The starting design was an antibody Fv modelled against the strands and adjoining loops of a bacteriocin-protection protein from the Terrabacteria group.

Target sequence: MKSGDIYPTLAFATQQDWETWLEQHHGEARGVWVKLAKKGVALSSITYAEAVEGALCYGWIDGQAASYDAQYWLQKFTPRGPRSHWSQTNRAKVGALQAAGKMRAAGLRQVALAQADGRWER

Starting design: VH: EVQLVESGGGLVQPGGSLRLSCAASGFTFSDDHMNWVRQAPGKGLEWVGQIGSKDNDYSTHYAESVKGRFTISRDDSKNSLYLQMNSLKTEDTAVYYCAREDFQNNNGFYWGQGTTVTVSS VL: DIVMTQTPLSLSVTPGQPASISCKSSQSLLIGKDFTLLNWVLQKPGQSPQRLIYEVSKRDSGVPDRFSGSGSGTDFTLKISRVEAEDVGVYYCMQNYQLPTFGQGTKLEIK

Predicted starting complex, target first:
Amino acid sequence: MKSGDIYPTLAFATQQDWETWLEQHHGEARGVWVKLAKKGVALSSITYAEAVEGALCYGWIDGQAASYDAQYWLQKFTPRGPRSHWSQTNRAKVGALQAAGKMRAAGLRQVALAQADGRWER
Amino acid sequence: EVQLVESGGGLVQPGGSLRLSCAASGFTFSDDHMNWVRQAPGKGLEWVGQIGSKDNDYSTHYAESVKGRFTISRDDSKNSLYLQMNSLKTEDTAVYYCAREDFQNNNGFYWGQGTTVTVSS
Amino acid sequence: DIVMTQTPLSLSVTPGQPASISCKSSQSLLIGKDFTLLNWVLQKPGQSPQRLIYEVSKRDSGVPDRFSGSGSGTDFTLKISRVEAEDVGVYYCMQNYQLPTFGQGTKLEIK
């Protein structure tokens, strides 16, 4: 297995497209490079904020970013590990997502793990 | 044109705390990720951590060796990056560099001048 | 973590002669078909690091064309076609495919 083929590089036109991909792959995929339109580029693309929101719902987290080409930059998203950090901002977002009924079981499992081992209360 | 100037280094005892600053100019600070990298005397470069741009909700990531002890923050209104270092150990002795990451246009780091931290009894 | 391994760790070169530095990563740095997050950094004596080459082969602004980078996947090379006195320093390869890591550095000296 070539390690360079671990993470697909994908663009999503809508938040629903991103969430559909996560629903299908969040439990098995090792990560994804999400293509996000650069400032001033007239392309249908989810924003970073929308990508994070979907990731939170499915227990995933952002990683490295990189410039890709004239149209896109890349944002890596991976499943949360057992030691992944929970920022105050992401905790607040989870609260709002949960109140809106948007959190999924995988995301809630990651929250419960962080609460149980003290990472949530910082 | 682009400038990154670190400050706040000094001598501190093990278990102590120190706060480093990095003053940025010549670019739109809020658009970029910022990194801390350190270099122990006579050693190579070691990444310490990153704080994301405004559009990335200032997300933070840390090397395992500093996780729980170091906190990265930024104040975009002051074009400033900070590193709060707590529970310092002798192995934290290094020159600390801030580094700009212009992930929108270029891949790689633009480096500051460095500030020296010495942790010894 | 991705381990970056440089060879050689030191190099003495007569001015005007070529130099070559190898960098190997413990896993592929390739994204998609032909995009690779591998950088070369130079630290001259008494100075901070400076970016030399990004995305394997792209020279940073102001870097002379005697510097060239090549490679793919896990194997990368920095070449200096004709070493000059100002090229003295420590060269690091660096990846930011994951959390950034650096090679051990290659010290280039003039003899």
């Amino acid at each position: 297995m070539k390690s360079g083929d671990i993470y697909p590089t994908l663009a999503f036109a809508t938040q629903q497209d991103w969430e559909t991909w996560l629903e299908q792959h969040h439990g098995e995929a090792r990560g994804v490079w999400v293509k996000l339109a650069k400032k001033g580029v007239a392309l249908s693309s989810i924003t970073y904020a929308e990508a994070v929101e979907g990731a939170l719902c499915y227990g995933w987290i952002d990683g490295q970013a990189a410039s890709y080409d004239a149209q896109y930059w890349l944002q890596k998203f991976t499943p949360r590990g057992p030691r992944s950090h929970w920022s105050q901002t992401n905790r607040a977002k989870v609260g709002a997502l949960q109140a809106a009924g948007k959190m999924r079981a995988a995301g809630l499992r990651q929250v419960a793990l962080a609460q149980a081992d003290g990472r949530w209360e910082r | 044109e682009v400038q990154l100037v670190e400050s706040g280094g000094g001598l501190v005892q093990p278990g102590g705390s120190l706060r480093l600053s990095c003053a940025a100019s010549g670019f739109t600070f809020s658009d970029d990720h910022m990194n801390w990298v350190r270099q122990a005397p006579g050693k190579g470069l070691e990444w310490v951590g990153q704080i994301g741009s405004k559009d990335n909700d200032y997300s933070t990531h840390y090397a395992e060796s500093v996780k729980g002890r170091f906190t990265i923050s930024r104040d975009d209104s002051k074009n400033s990056l900070y590193l709060q270092m707590n529970s310092l150990k002798t192995e934290d002795t290094a020159v600390y560099y801030c580094a700009r990451e212009d992930f929108q246009n270029n891949n790689g780091f633009y480096w500051g001048q460095g500030t020296t931290v010495t942790v010894s009894s | 973590d991705i381990v970056m391994t440089q060879t050689p760790l030191s190099l003495s070169v007569t001015p005007g002669q070529p130099a070559s530095i190898s960098c190997k990563s413990s896993q592929s740095l390739l994204i998609g078909k032909d995009f690779t997050l591998l950088n070369w950094v130079l630290q001259k004596p008494g100075q901070s690091p400076q970016r030399l080459i990004y995305e394997v082969s792209k020279r940073d602004s102001g870097v002379p064309d005697r510097f060239s980078g090549s490679g793919s996947g896990t194997d990368f090379t920095l070449k200096i076609s004709r070493v000059e006195a100002e090229d003295v320093g420590v060269y690091y390869c660096m990846q930011n495919y994951q959390l950034p890591t650096f090679g051990q550095g290659t010290k280039l000296e003039i003899k």

Every structure and binding effect described here was computed, and none was measured in an experiment. Antibody residues are labelled heavy or light and numbered sequentially along each chain.

Heavy CDR3 lay over target Ala65, Ala66, Ser67 and Trp73, combining side-chain packing with backbone hydrogen bonds. Heavy CDR2 leaned on target Tyr48, in a helix, while light CDR1 covered a hydrophobic patch that included target Trp33, Tyr68 and Leu74. Light CDR3 hydrogen-bonded to target Gln64 and Lys76, and acidic heavy-chain residues formed salt bridges with target Lys39, Arg83 and Lys93.

## Heavy Q50S/N56F

With heavy Q50S/N56F, both in CDR2, predicted affinity increased. Heavy Ser50 gave up the glutamine's hydrogen bond to target Gln64. Heavy Asn56 had touched target Tyr48 and hydrogen-bonded to Gln75; the phenylalanine packed against both and reached Trp73 too. A ring plausibly suited these aromatic neighbours, although this comparison could not separate the substitutions. The variant became the incumbent.

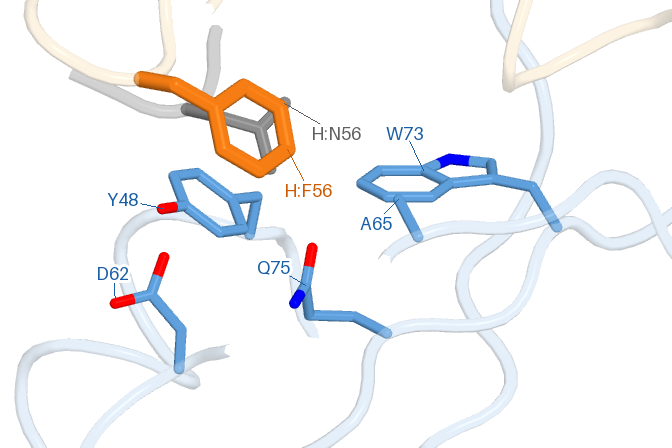
Heavy N56F beside target Tyr48, Trp73 and Gln75, with the old side chain gray, the new one orange and target residues blue. These views use one predicted model apiece and draw its polar contacts as dashes; only those that persist from model to model count as bonds in the text.

## Heavy F56N/Q104N

Heavy F56N/Q104N was predicted to be severely damaging. It removed the ring lying against target Tyr48, Trp73 and Gln75. It also shortened heavy Gln104 in CDR3, which had touched target Trp73 and made backbone hydrogen bonds with Lys38 and Ser67. The variant could not be placed reliably on the target, so its contacts offered no explanation.

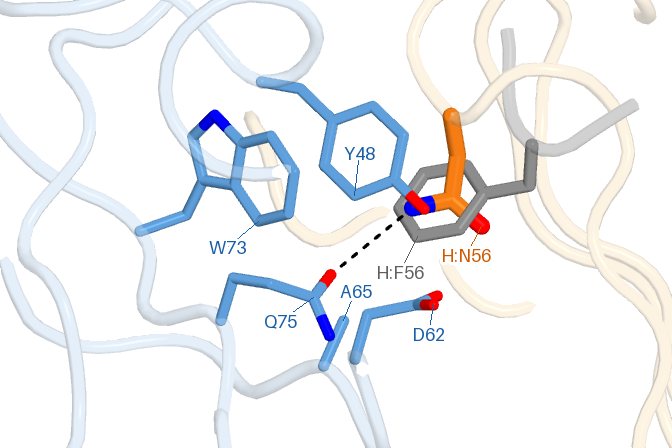
Heavy F56N with target Tyr48, Trp73 and Gln75.

## Light L99F

The predicted effect of light L99F, in CDR3, was strongly positive. Leucine had only grazed target Gln64, whereas phenylalanine rested on both Gly63 and Gln64. Glycine leaves a strand's backbone exposed, and a flat ring probably covered that surface well. Elsewhere, heavy Asp55 gained a salt bridge to target Lys39 and contact with Trp73, while a few other heavy-chain contacts lapsed. The substitution was carried forward.

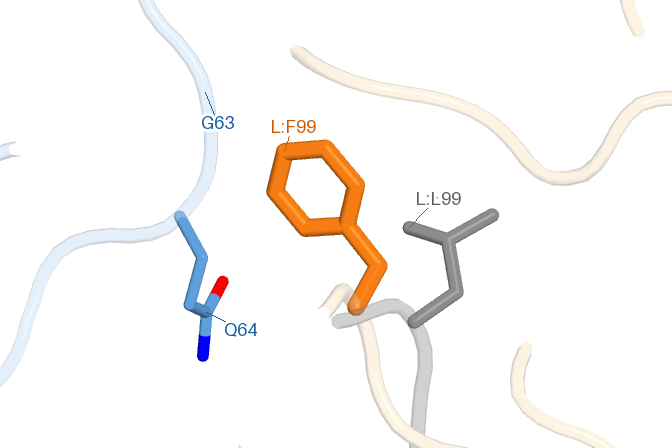
Light L99F with target Gly63 and Gln64.

## Heavy N105S

Heavy N105S, in CDR3, left predicted affinity essentially unchanged. Both residues made a backbone hydrogen bond with target Ser67, which suggested that the asparagine's amide added little. The incumbent was retained.

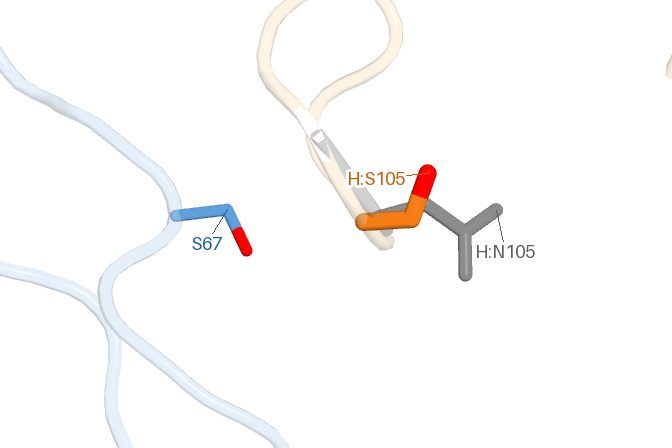
Heavy N105S with target Ser67.

## Light F99D

Predicted affinity decreased sharply with light F99D. Aspartate lost the packing on target Gly63 and scarcely reached Gln64, and heavy CDR2 shed some packing too, although other contacts appeared. A short carboxylate, costly to strip of water, was presumably a poor replacement for the ring.

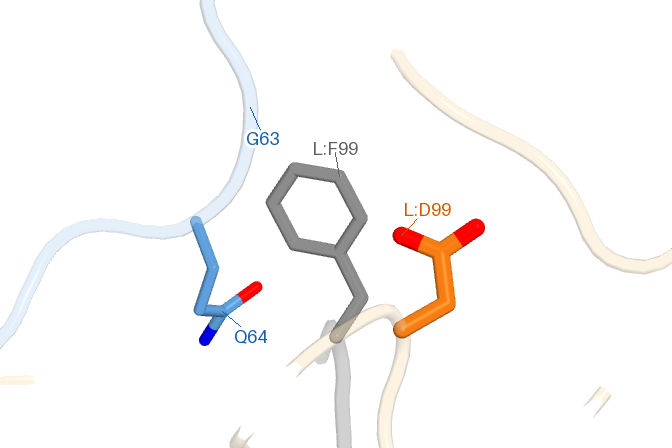
Light F99D with target Gly63 and Gln64.

## Heavy F103Y/N107A

The CDR3 pair heavy F103Y/N107A had a strongly negative predicted effect. Heavy Phe103 had packed against target Ala65, Ala66 and Trp73, while heavy Asn107 had lain on target Ala66 and Ser67 and hydrogen-bonded to the latter's backbone. Alanine cannot make that side-chain bond, and the tyrosine hydroxyl may have been hard to accommodate. Without a dependable model of the complex, neither substitution could be singled out.

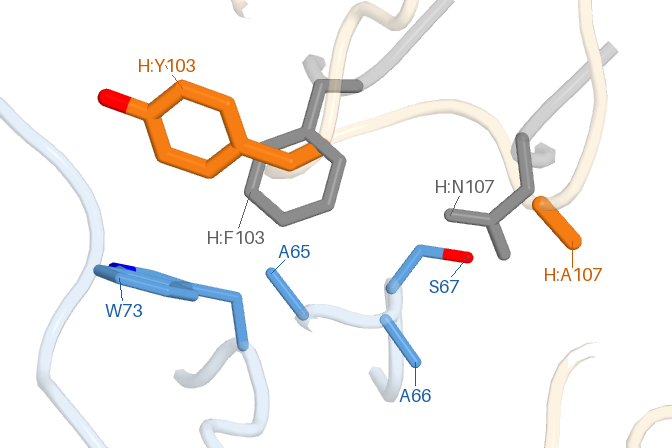
Heavy F103Y/N107A with target Ala65, Ala66, Ser67 and Trp73.

## Heavy F103I

Heavy F103I was predicted to be advantageous. Isoleucine kept the packing on target Ala65 and Ala66 and the backbone hydrogen bond with Trp73, but no longer packed against that tryptophan. Heavy Phe56 also lost touch with target Leu36. A compact aliphatic group may have fitted the alanines more comfortably, though the contacts alone did not explain the gain. This variant took over as the incumbent.

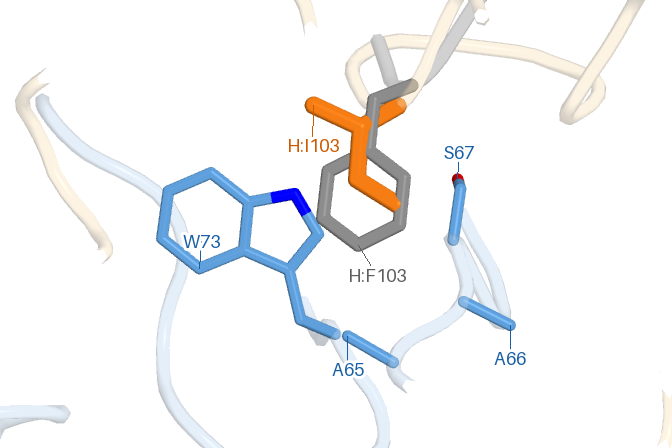
Heavy F103I with target Ala65, Ala66 and Trp73.

## Light S28N/Y97E

Light S28N/Y97E was predicted to be tolerated, without displacing the incumbent. In CDR1, light residue 28 exchanged contact with target Gly4 for Ile6. In CDR3, light Glu97 lost the tyrosine's packing on target Trp33 but preserved the backbone hydrogen bond with Lys76. Either the ring mattered little, or other changes, including new heavy-chain hydrogen bonds, compensated.

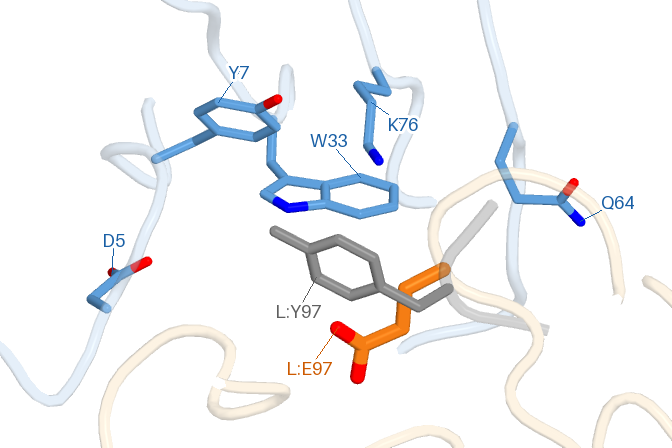
Light Y97E with target Tyr7, Trp33 and Lys76.

## Heavy F56I/Q104S

Heavy F56I/Q104S brought a large decrease in predicted affinity. Heavy Ile56 still met target Tyr48 and Trp73 but missed Ala65, and heavy Ser104 lost the backbone hydrogen bond with target Lys38. Neighbouring heavy CDR2 packing also thinned. Both smaller side chains may have loosened the fit, in unknown proportions.

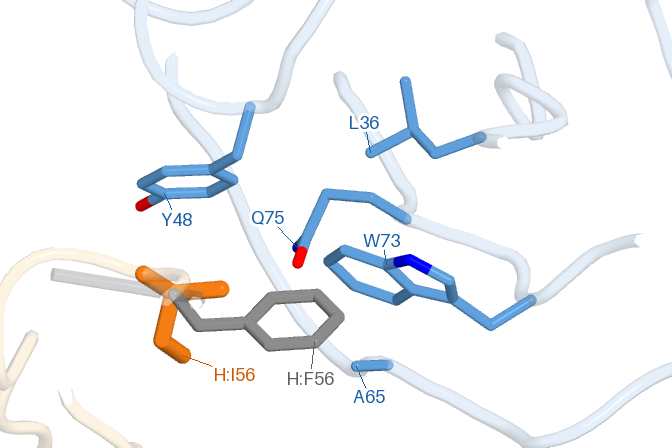
Heavy F56I with target Tyr48, Ala65 and Trp73.

## Heavy N107M

For heavy N107M, the predicted effect was strongly negative. Methionine held no lasting contact with the target, forfeiting the asparagine's packing on target Ala66 and Ser67 and its hydrogen bond to the Ser67 backbone. Heavy Ile103 and Gln104 also switched hydrogen-bond partners, suggesting that the small amide had helped hold CDR3 in register along the strand.

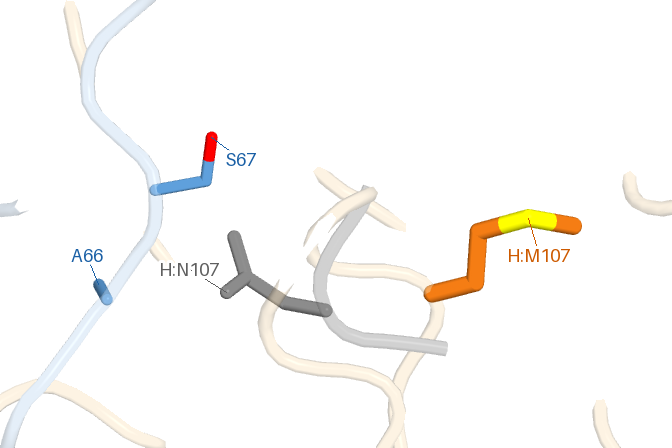
Heavy N107M with target Ala66 and Ser67.

## Light F99K

Light F99K decreased predicted affinity. Lysine merely brushed target Gln64 and left Gly63 uncovered, as leucine and aspartate had. Since both charges and an aliphatic group all ranked below phenylalanine, the ring's broad face was the likeliest advantage.

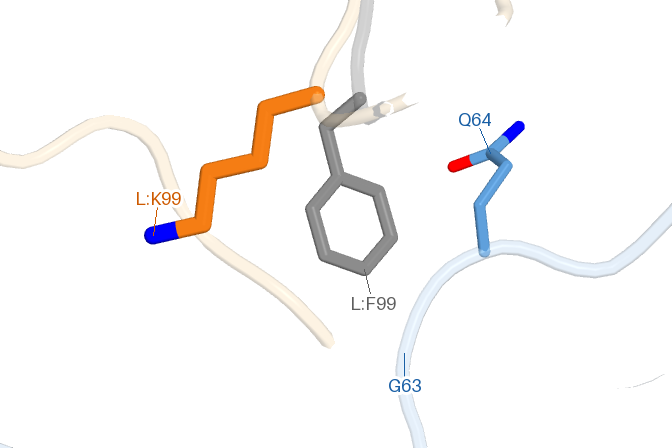
Light F99K with target Gly63 and Gln64.

## Light L37V

Light L37V, in CDR1, was predicted to be highly damaging. Leucine had packed against target Ala66, which valine hardly reached, and light Asn96 lost a backbone hydrogen bond with target Gln64. New heavy-chain contacts did not make up the difference. Because alanine projects so little, the binder probably had to supply the reach.

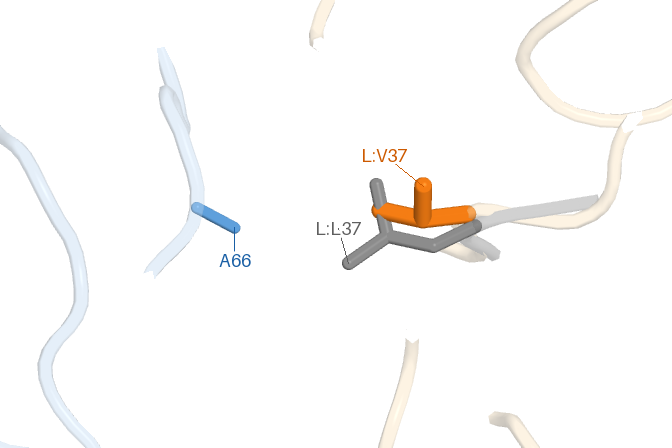
Light L37V with target Ala66.

## Light I31T

Predicted affinity decreased steeply with light I31T, also in CDR1. Isoleucine had sat against target Trp33 and Leu74, a greasy surface likely to suit the smaller, polar threonine less well. That reading rested on the old contacts alone, as the variant's position on the target was uncertain.

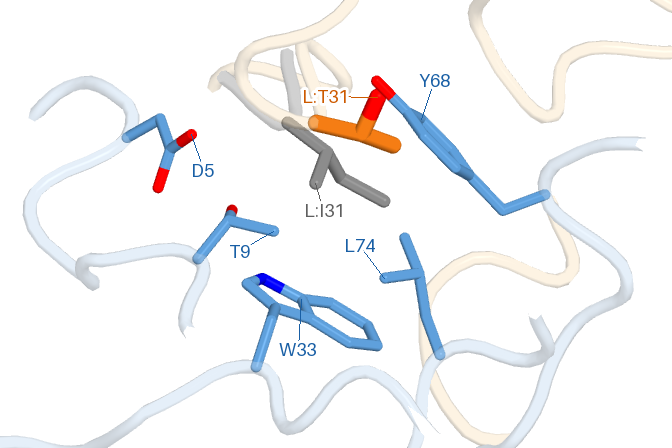
Light I31T, laid onto the incumbent's pose, with target Trp33, Tyr68 and Leu74.

## Heavy F56N

On its own, heavy F56N had a large negative predicted effect. Asparagine still touched target Tyr48 and Trp73 but lost Ala65, while heavy Asp55 and Ile103 both lost their interactions with target Trp73. This isolated the value of heavy Phe56 in the incumbent: its ring seemed both to fill the site and to support nearby contacts.

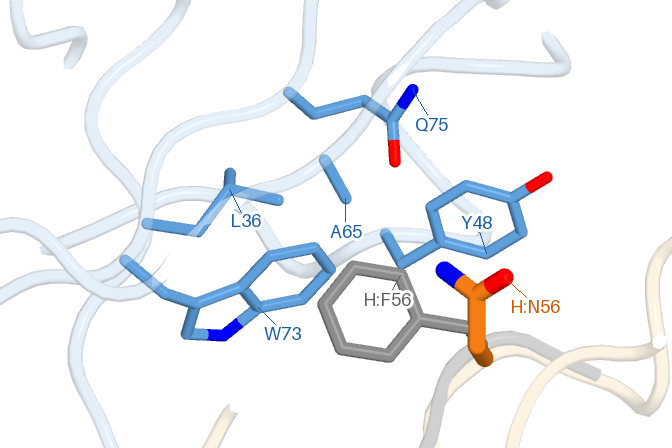
Heavy F56N with target Tyr48, Ala65 and Trp73.

## Light Y97N

The predicted effect of light Y97N was roughly neutral, and the incumbent stood. Like glutamate, asparagine kept the backbone hydrogen bond with target Lys76 while giving up the packing on Trp33. The ring at this position therefore appeared dispensable.

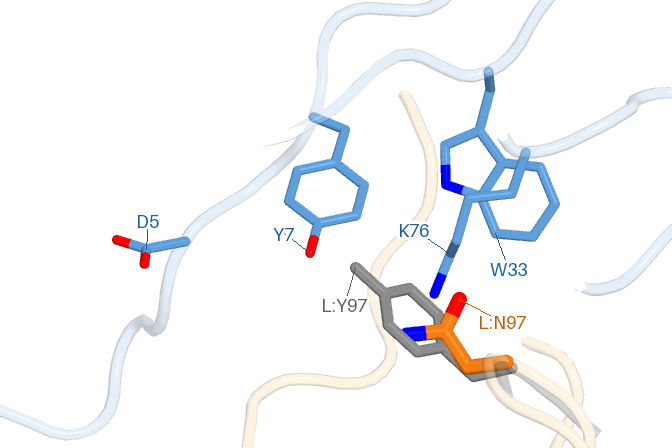
Light Y97N with target Tyr7, Trp33 and Lys76.

## The final design and the target's preferences

The best design overall combined heavy Q50S/N56F/F103I with light L99F. Its interface was modelled with confidence, and its predicted binding ranked far above that of the start.

Final design: VH: EVQLVESGGGLVQPGGSLRLSCAASGFTFSDDHMNWVRQAPGKGLEWVGSIGSKDFDYSTHYAESVKGRFTISRDDSKNSLYLQMNSLKTEDTAVYYCAREDIQNNNGFYWGQGTTVTVSS VL: DIVMTQTPLSLSVTPGQPASISCKSSQSLLIGKDFTLLNWVLQKPGQSPQRLIYEVSKRDSGVPDRFSGSGSGTDFTLKISRVEAEDVGVYYCMQNYQFPTFGQGTKLEIK

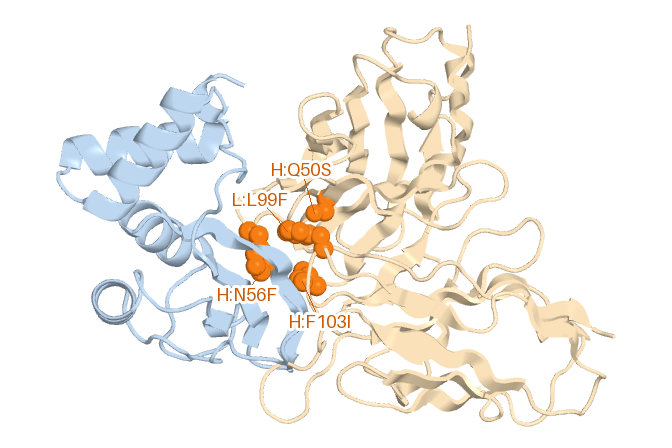
The whole final complex, with the target pale blue, the binder pale orange and side chains that differ from the start as orange spheres.

The predictions favored close hydrophobic coverage of the target's strands. That meant phenylalanine at heavy 56, against target Tyr48, Ala65 and Trp73, and at light 99, over target Gly63 and Gln64. Aliphatic side chains served elsewhere: heavy Ile103 on target Ala65 and Ala66, light Leu37 on target Ala66, and light Ile31 on target Trp33 and Leu74. Heavy 107 was best left as asparagine, able to hydrogen-bond to the backbone of target Ser67.

Heavy 105 and light 97 accepted the polar replacements tried, with their backbone hydrogen bonds intact. The predictions argued against charge at light 99, smaller or more polar residues at heavy 56 and light 31, a shorter side chain at light 37, and a nonpolar one at heavy 107.